# Substitutions in a minibinder against a Streptomyces VOC family protein

The target is a VOC family protein from an unclassified Streptomyces.

Target sequence: MAPSPDREPPFTALGRTVVLVADAEAALAFYRDVLGFAVLHDRTADGYRYLHIGLPGPTGQPAVGLWLMPAATARERDLIGRQCGGQPMLVLYTDDVRRTGTRLRASGVRVWNERVGDAGRSLHFADLYGNVIVAAQLTGS

Starting binder sequence: SEDEEFANNLLRLYRRQFRKAFRGPDDALRRLIRALRGLIEYLKRQLKRDDLTPDQRRAARRIIKGLEEILRAAEREYRRRQ

A model of the two together, with the target as the first chain:
């Protein structure tokens, strides 16, 4: 059921969430070349590089993405790889999680916690800094 | 195998990126060197895990070897330009 005009949310899309990084080129190599993300925006203004990556959204929808943000302070650097305290930082959907797992292992990426349940199939892996990511194939996908 | 095919695809990508950077400015080589170091460091950390299969270890070692060859070539060219 579509929401009524009086109850529509004030936002239209989830745009970006931040991943703190130590080196933008190393992070881009992992996310783009190992995981298949595309560069959405890569622009330098006033000595600051704005680097956004993402996966294509459904046809007609803007891409949802990540802002690969260099850590600037000691507190931020301490959070690299630990943004969610060891819990999953991201869930990435796939139409074939077994194939995803095979490709990740072939790239030297450790895969663990493979699960089959009523909601579908999933597995865990870590990005270049140790942030946990879940790959999930939902039932009916 | 599927493992060998995927590893070959990643190495082909980085060999192509090196050829492109070789024709490009010093900054392109510097960016490639940072990318290669990051991937190699990550893969070496994965190899320290004790729960990889022998096939996974072989795949990771092959990728590391190939990336290190590209890295050495990129570092040589960057130094030559300095």

All structures and outcomes described here are computed predictions, not measurements.

## Binder helices 1 and 2

The first design carries Tyr14His, in helix 1, and ranks worse than the starting sequence, which remains the parent. Histidine, like tyrosine, lies against target Asp33 and hydrogen bonds to it, and binder Gln17 gains a hydrogen bond to the same residue. These contacts do not explain the decline.

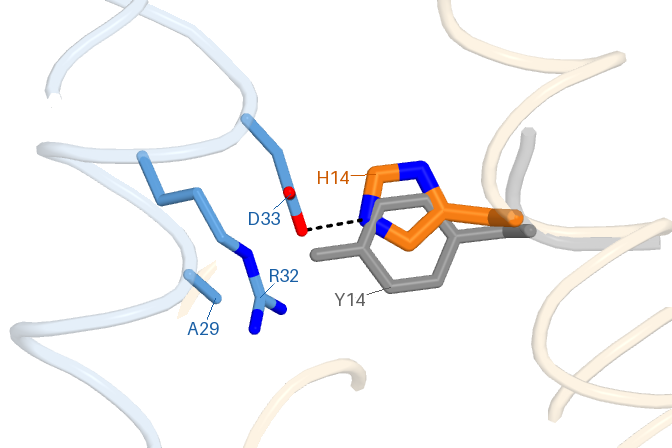
Tyr14His near target Ala29, Arg32 and Asp33, with the old side chain gray, the new one orange and target residues blue. These views use one predicted model apiece and draw its polar contacts as dashes; the text follows the consensus of the predictions, so the two can differ.

Asp3Leu in helix 1 and Leu39Val in helix 2 together come out far behind in the prediction. In the parent, Asp3 touches target Ala106, and Leu39 rests on target Ala29 and Phe30. The variant has no reliable placement. The shorter valine may fit that nonpolar patch poorly, but the two substitutions cannot be separated.

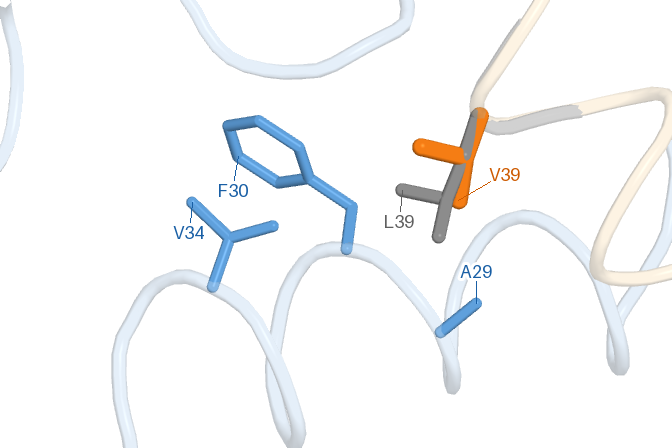
Leu39Val, with the variant superimposed on the parent's pose, beside target Ala29, Phe30 and Val34.

Phe6Gln, in helix 1, is favored by the calculation and gives the new parent. The phenylalanine contacts target Arg103 and Ser107, whereas glutamine settles against target Ala106. A flexible, polar side chain may suit this partly polar surface in the present binder background.

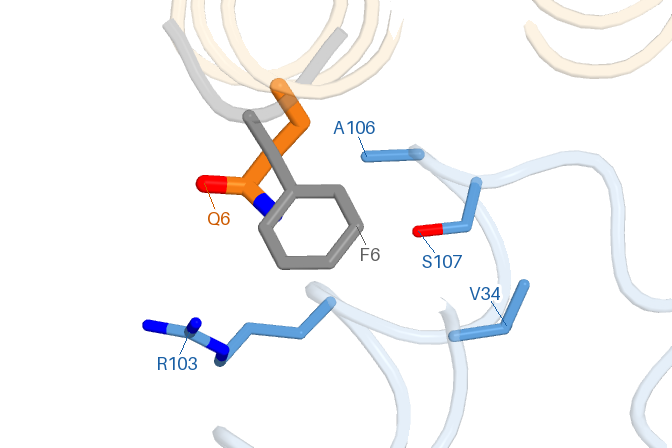
Phe6Gln with target Val34, Arg103, Ala106 and Ser107.

With Tyr14Glu, the modelled interaction gets much weaker. Residue 14 leaves target Asp33 and forms a salt bridge with target Arg99. Binder Asp3, Leu13 and Tyr42 also lose contact with target Ala106, Asp33 and Asp127, respectively. Repulsion between the new carboxylate and Asp33 plausibly contributes, and the histidine result suggests that the size or shape of tyrosine matters too.

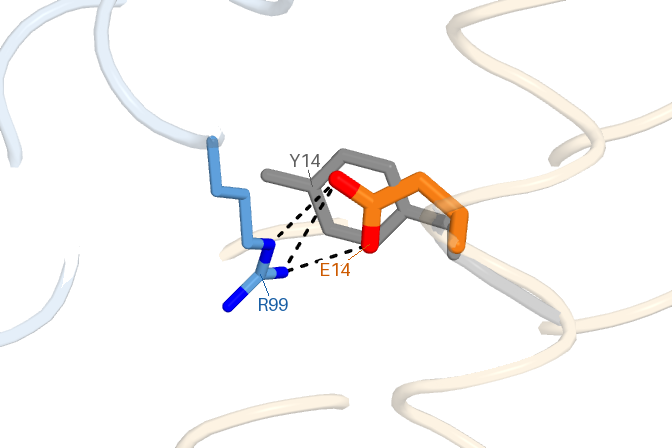
Tyr14Glu and target Arg99, with the parent superimposed on the variant's pose.

Leu43Tyr, in helix 2, is superior by the score and joins Gln6 in the parent. Leucine lies against target Gly108, while tyrosine hydrogen bonds to the backbone of target Ser107. That bond, which a leucine side chain cannot make, appears to outweigh losses at binder Tyr42, which gives up its contacts with target Val109 and Asp127 and its hydrogen bond to the target Ala126 backbone.

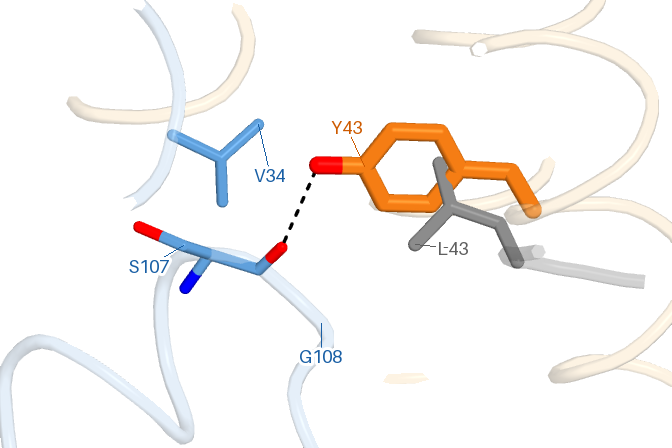
Leu43Tyr with target Val34, Ser107 and Gly108.

## Binder helix 3 and the preceding loop

Gln56Tyr, in helix 3, ranks far worse than the parent. Glutamine hydrogen bonds to the backbone of target Arg105, in a helix. Tyrosine instead touches target Gly108, in the adjoining loop, and bonds to its backbone, while binder Tyr42 and Tyr43 also gain contacts with Gly108. Gathering aromatic rings around this glycine seems a poor exchange for the bond to Arg105.

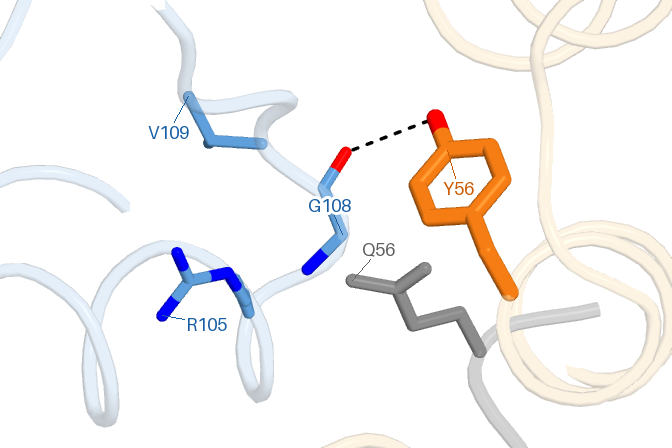
Gln56Tyr with target Arg105, Gly108 and Val109.

The design combining Leu13Ala in helix 1 with Arg49Glu in the loop is strongly disfavored by the calculation. Glu49 replaces a like-charge approach to target Arg110 with a salt bridge, and Ala13 still touches target Asp33. However, the binder shifts: its Gln6 and Leu10 gain contacts around target Ser107, but its Tyr14 leaves Asp33 and its Arg31 no longer rests on target Glu25. The new charge pair apparently does not offset this rearrangement, which cannot be assigned to either substitution alone.

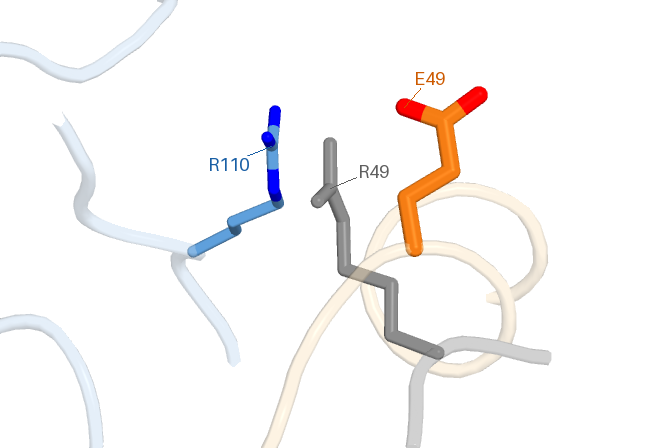
Arg49Glu and target Arg110, with the parent overlaid on the variant's pose.

Arg49Lys is far inferior by the score. The parent's arginine lies against target Arg110 despite their shared charge, whereas lysine makes no persistent target contact. Flat guanidinium groups can stack on one another, so this position may depend more on the shape of arginine than on its charge.

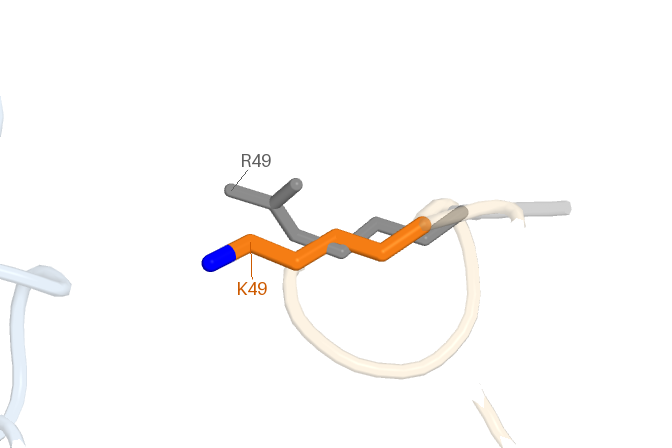
Arg49Lys, with the parent overlaid on the variant's pose and no target residue near enough to draw.

## The helical faces and loop contacts

Gln6Leu and Leu13Arg, both in helix 1, together rank far worse. Leu6 keeps the contact with target Ala106, and Arg13 adds a salt bridge and a backbone hydrogen bond to the existing contact with target Asp33. Binder Tyr43 and Asp51 also settle against target Gly108 and Arg110, respectively. These apparent gains leave the outcome unexplained.

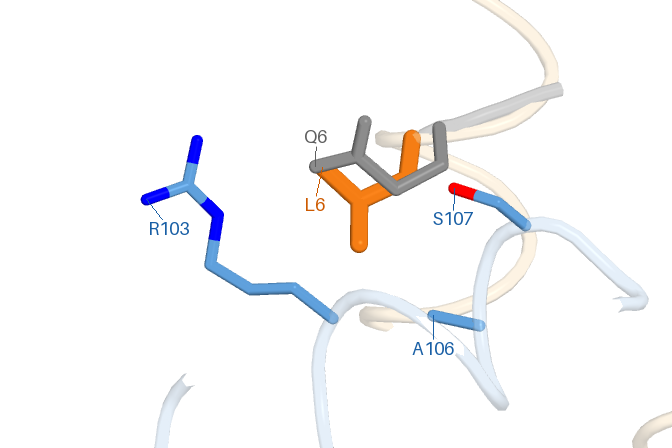
Gln6Leu with target Arg103, Ala106 and Ser107.

Gly38Arg, in helix 2, makes the modelled interaction much weaker. Glycine only grazes target Ala26. Arginine reaches target Asp23 and forms a salt bridge, but the binder sits in a different pose. The parent's arrangement may leave no room for a long side chain here.

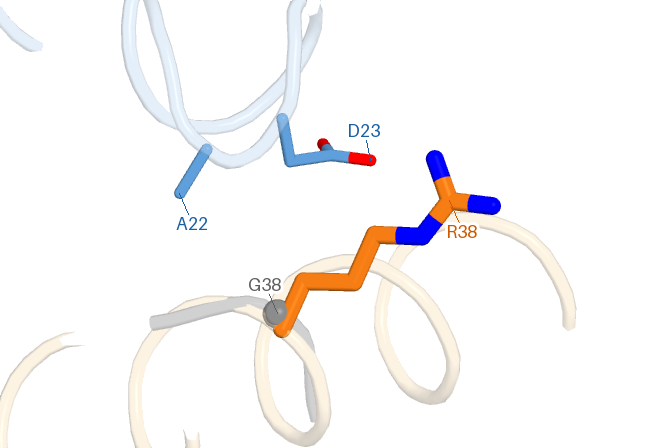
Gly38Arg with target Ala22 and Asp23, the parent superimposed on the variant's pose.

Arg45Phe, further along helix 2, comes out far behind in the prediction. Arginine hydrogen bonds to the backbone of target Leu128, a loop residue, and a phenyl ring has no donor to take over that role. Losing the bond is a plausible cause, although the variant's position is too uncertain for its contacts to be read.

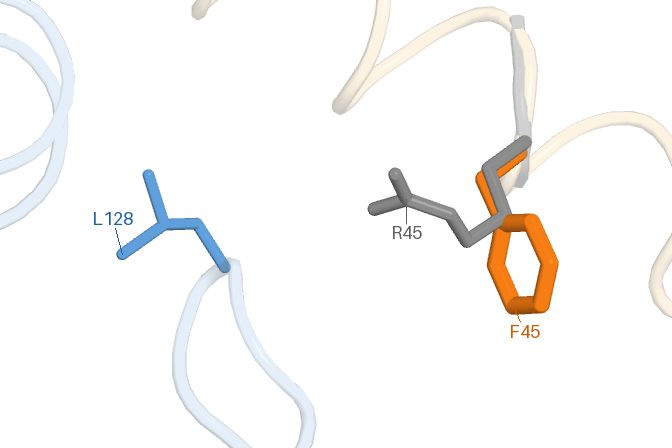
Arg45Phe and target Leu128, with the variant placed on the parent's pose.

Gln6Met is inferior by the score. Methionine touches target Ala106 as glutamine does, while binder Tyr43 gains contact with target Ser107 and Gly108, and binder Asp51 comes to rest against target Arg110. Nothing in these contacts clearly accounts for the lower rank.

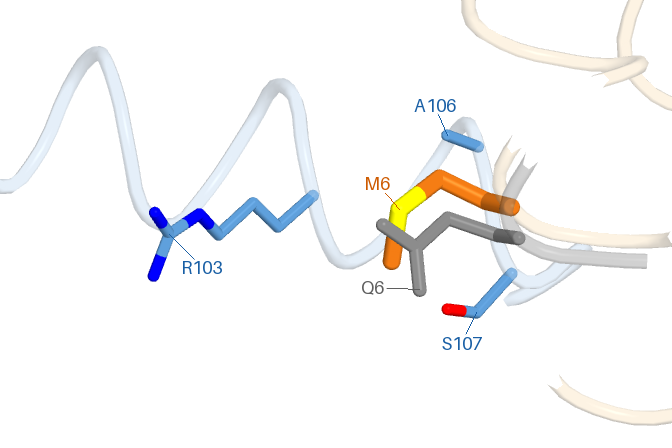
Gln6Met with target Arg103, Ala106 and Ser107.

Leu39Met with Tyr42Phe, both in helix 2, is heavily disfavored by the calculation. In the parent, these positions cover target Ala29, Phe30 and Leu128. The variant docks differently, with Met39 against target Tyr129 and Phe42 against target Ile80 and Tyr129. Both replacements are hydrophobic, which suggests that nonpolar character alone does not hold the helix on its original patch.

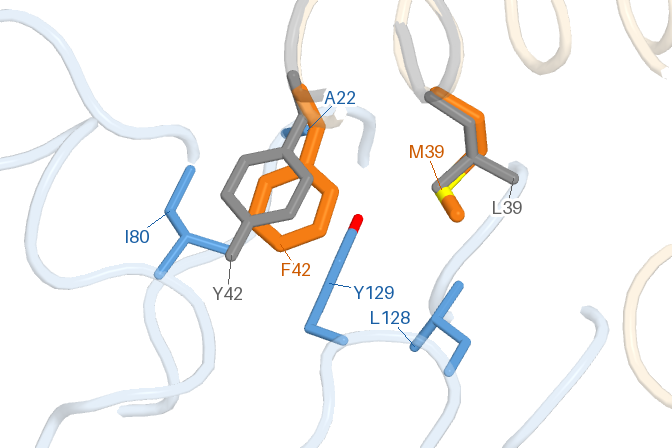
Tyr42Phe and Leu39Met with target Ala22, Ile80, Leu128 and Tyr129, the parent overlaid on the variant's pose.

The loop substitution Asp51Ser ranks far worse. Aspartate forms a salt bridge with target Arg110, which a neutral serine cannot reproduce, and the variant yields no dependable pose. This charge pair may help fix the binder's loop against the target.

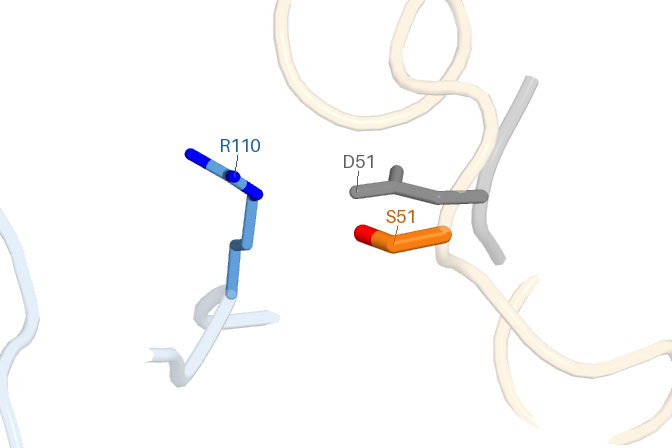
Asp51Ser and target Arg110, with the variant placed on the parent's pose.

Gln6Phe, which restores the starting residue, comes out far behind in the prediction. The parent's glutamine contacts target Ala106, but the variant cannot be placed with confidence. This design differs from the starting sequence only by Tyr43, so the benefit of that tyrosine appears to depend on the residues in helix 1.

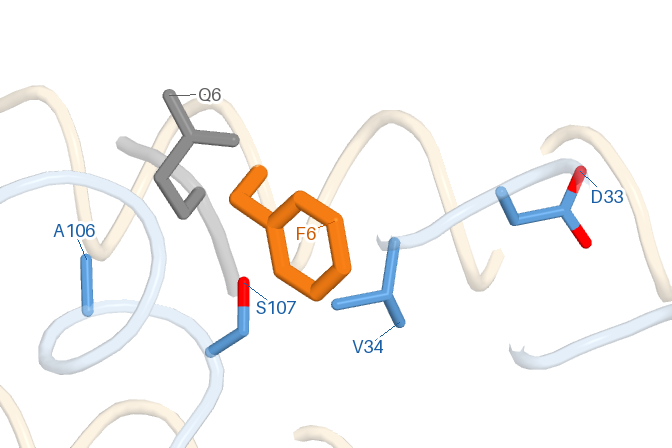
Gln6Phe with target Asp33, Val34, Ala106 and Ser107.

Tyr42Phe on its own is disfavored by the calculation. The ring stays on target Phe30 and Leu128 and also reaches target Val109, while binder Asp51 gains close contact with target Arg110. The hydroxyl seems useful, although it has no hydrogen bond to the target in the parent to explain why. The larger drop in the earlier double substitution probably involves Met39.

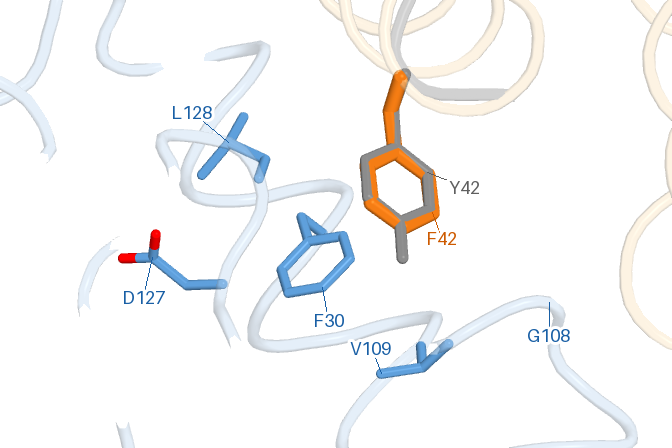
Tyr42Phe with target Phe30, Gly108, Val109, Asp127 and Leu128.

Gln6Phe together with Gln17Lys, both in helix 1, ranks better, and this design becomes the parent. Phe6 now lies against target Val34, Ala106 and Ser107. Gln17 has no lasting target contact, whereas Lys17 approaches the similarly charged target Arg32. Binder Arg49 gains a hydrogen bond to the target Gly108 backbone and loses its like-charge approach to target Arg110, while binder Leu39 leaves target Phe30. Because Gln6Phe alone ranks far worse, Lys17 makes the difference in this background. Its own contact looks unfavorable, so it may act indirectly on how the binder is seated.

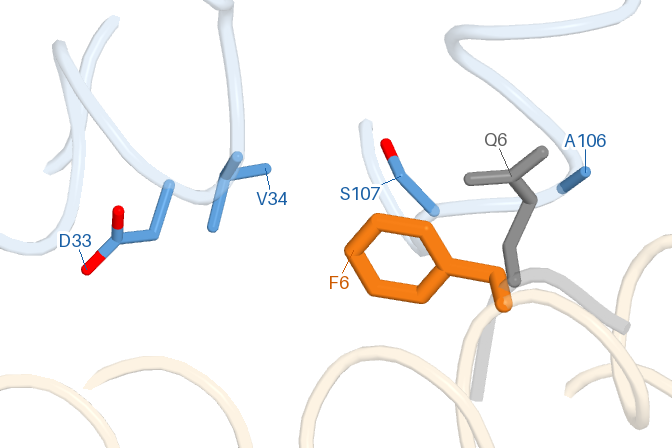
Gln6Phe, in the design that also carries Gln17Lys, with target Asp33, Val34, Ala106 and Ser107.

With Leu39Glu, the modelled interaction becomes far weaker. Leucine rests on target Ala29, and the variant finds no well-defined pose. A carboxylate is probably ill suited to this nonpolar patch near target Asp33, and the result agrees with the low rank of the other designs that replace Leu39.

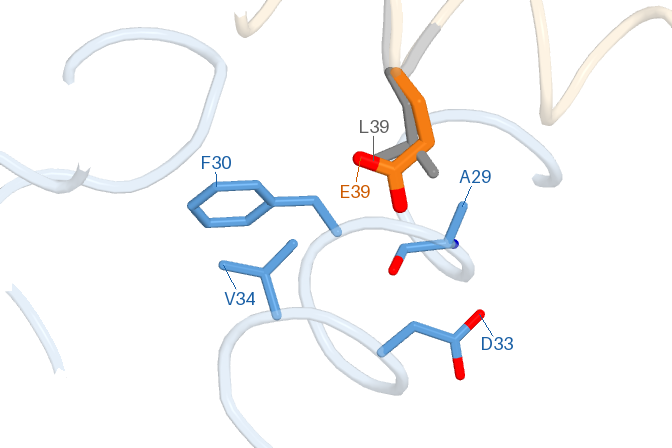
Leu39Glu with target Ala29, Phe30, Asp33 and Val34, the variant superimposed on the parent's pose.

Asp3Ala ranks about level with the parent and is not carried forward. Aspartate here only brushes target Arg105 and Ala106, and alanine is similarly marginal against Ala106. This end of helix 1 seems to contribute little in the current pose.

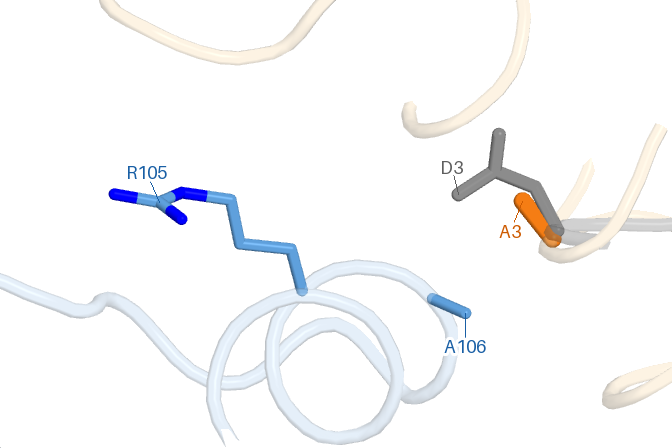
Asp3Ala with target Arg105 and Ala106.

## The interface as a whole

The best design differs from the start by Gln17Lys and Leu43Tyr, with position 6 back at phenylalanine after passing through glutamine. It ranks far better than the start, and its interface is predicted with confidence.

Final binder sequence: SEDEEFANNLLRLYRRKFRKAFRGPDDALRRLIRALRGLIEYYKRQLKRDDLTPDQRRAARRIIKGLEEILRAAEREYRRRQ

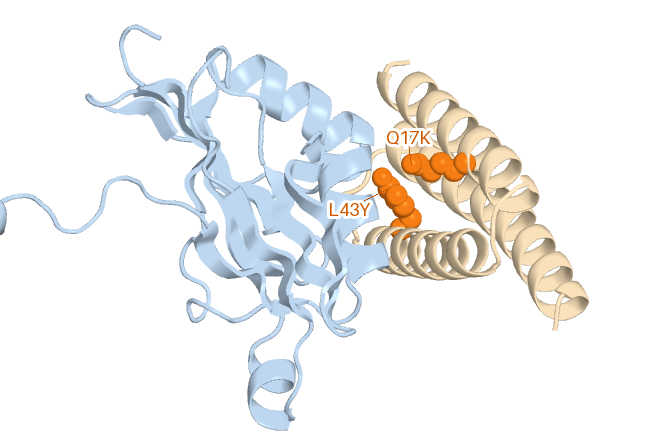
The whole final complex, with the target pale blue, the binder pale orange and side chains that differ from the start as orange spheres.

On binder helix 2, the predictions favor a closely fitted nonpolar center, with Leu39 on target Ala29 and Tyr42 on target Phe30 and Leu128, next to a glycine at position 38. Hydrogen bonds to the target backbone surround it, from binder Tyr43 to Ser107, Arg45 to Leu128, Arg49 to Gly108 and Gln56 to Arg105. In the binder's loop, the preferred partners for target Arg110 are arginine at 49 and aspartate at 51. Binder Arg31 and Arg34 form salt bridges with target Glu25 and Asp23, respectively, although neither position is varied here.

On helix 1, the predictions favor Leu13 and a hydrogen-bonding Tyr14 against target Asp33. The choice at position 6 depends on context: glutamine ranks best of the residues tried alongside Gln17, but phenylalanine paired with Lys17 ranks higher still. Position 3 tolerates alanine.

The predictions disfavor glutamate at binder positions 14 and 39, a long side chain at 38, aromatic replacements at 45 and 56, and loss of the acid at 51. Even the conservative Arg49Lys and Tyr42Phe rank lower. A new salt bridge is not enough to raise the rank, particularly when the binder moves and gives up its existing contacts.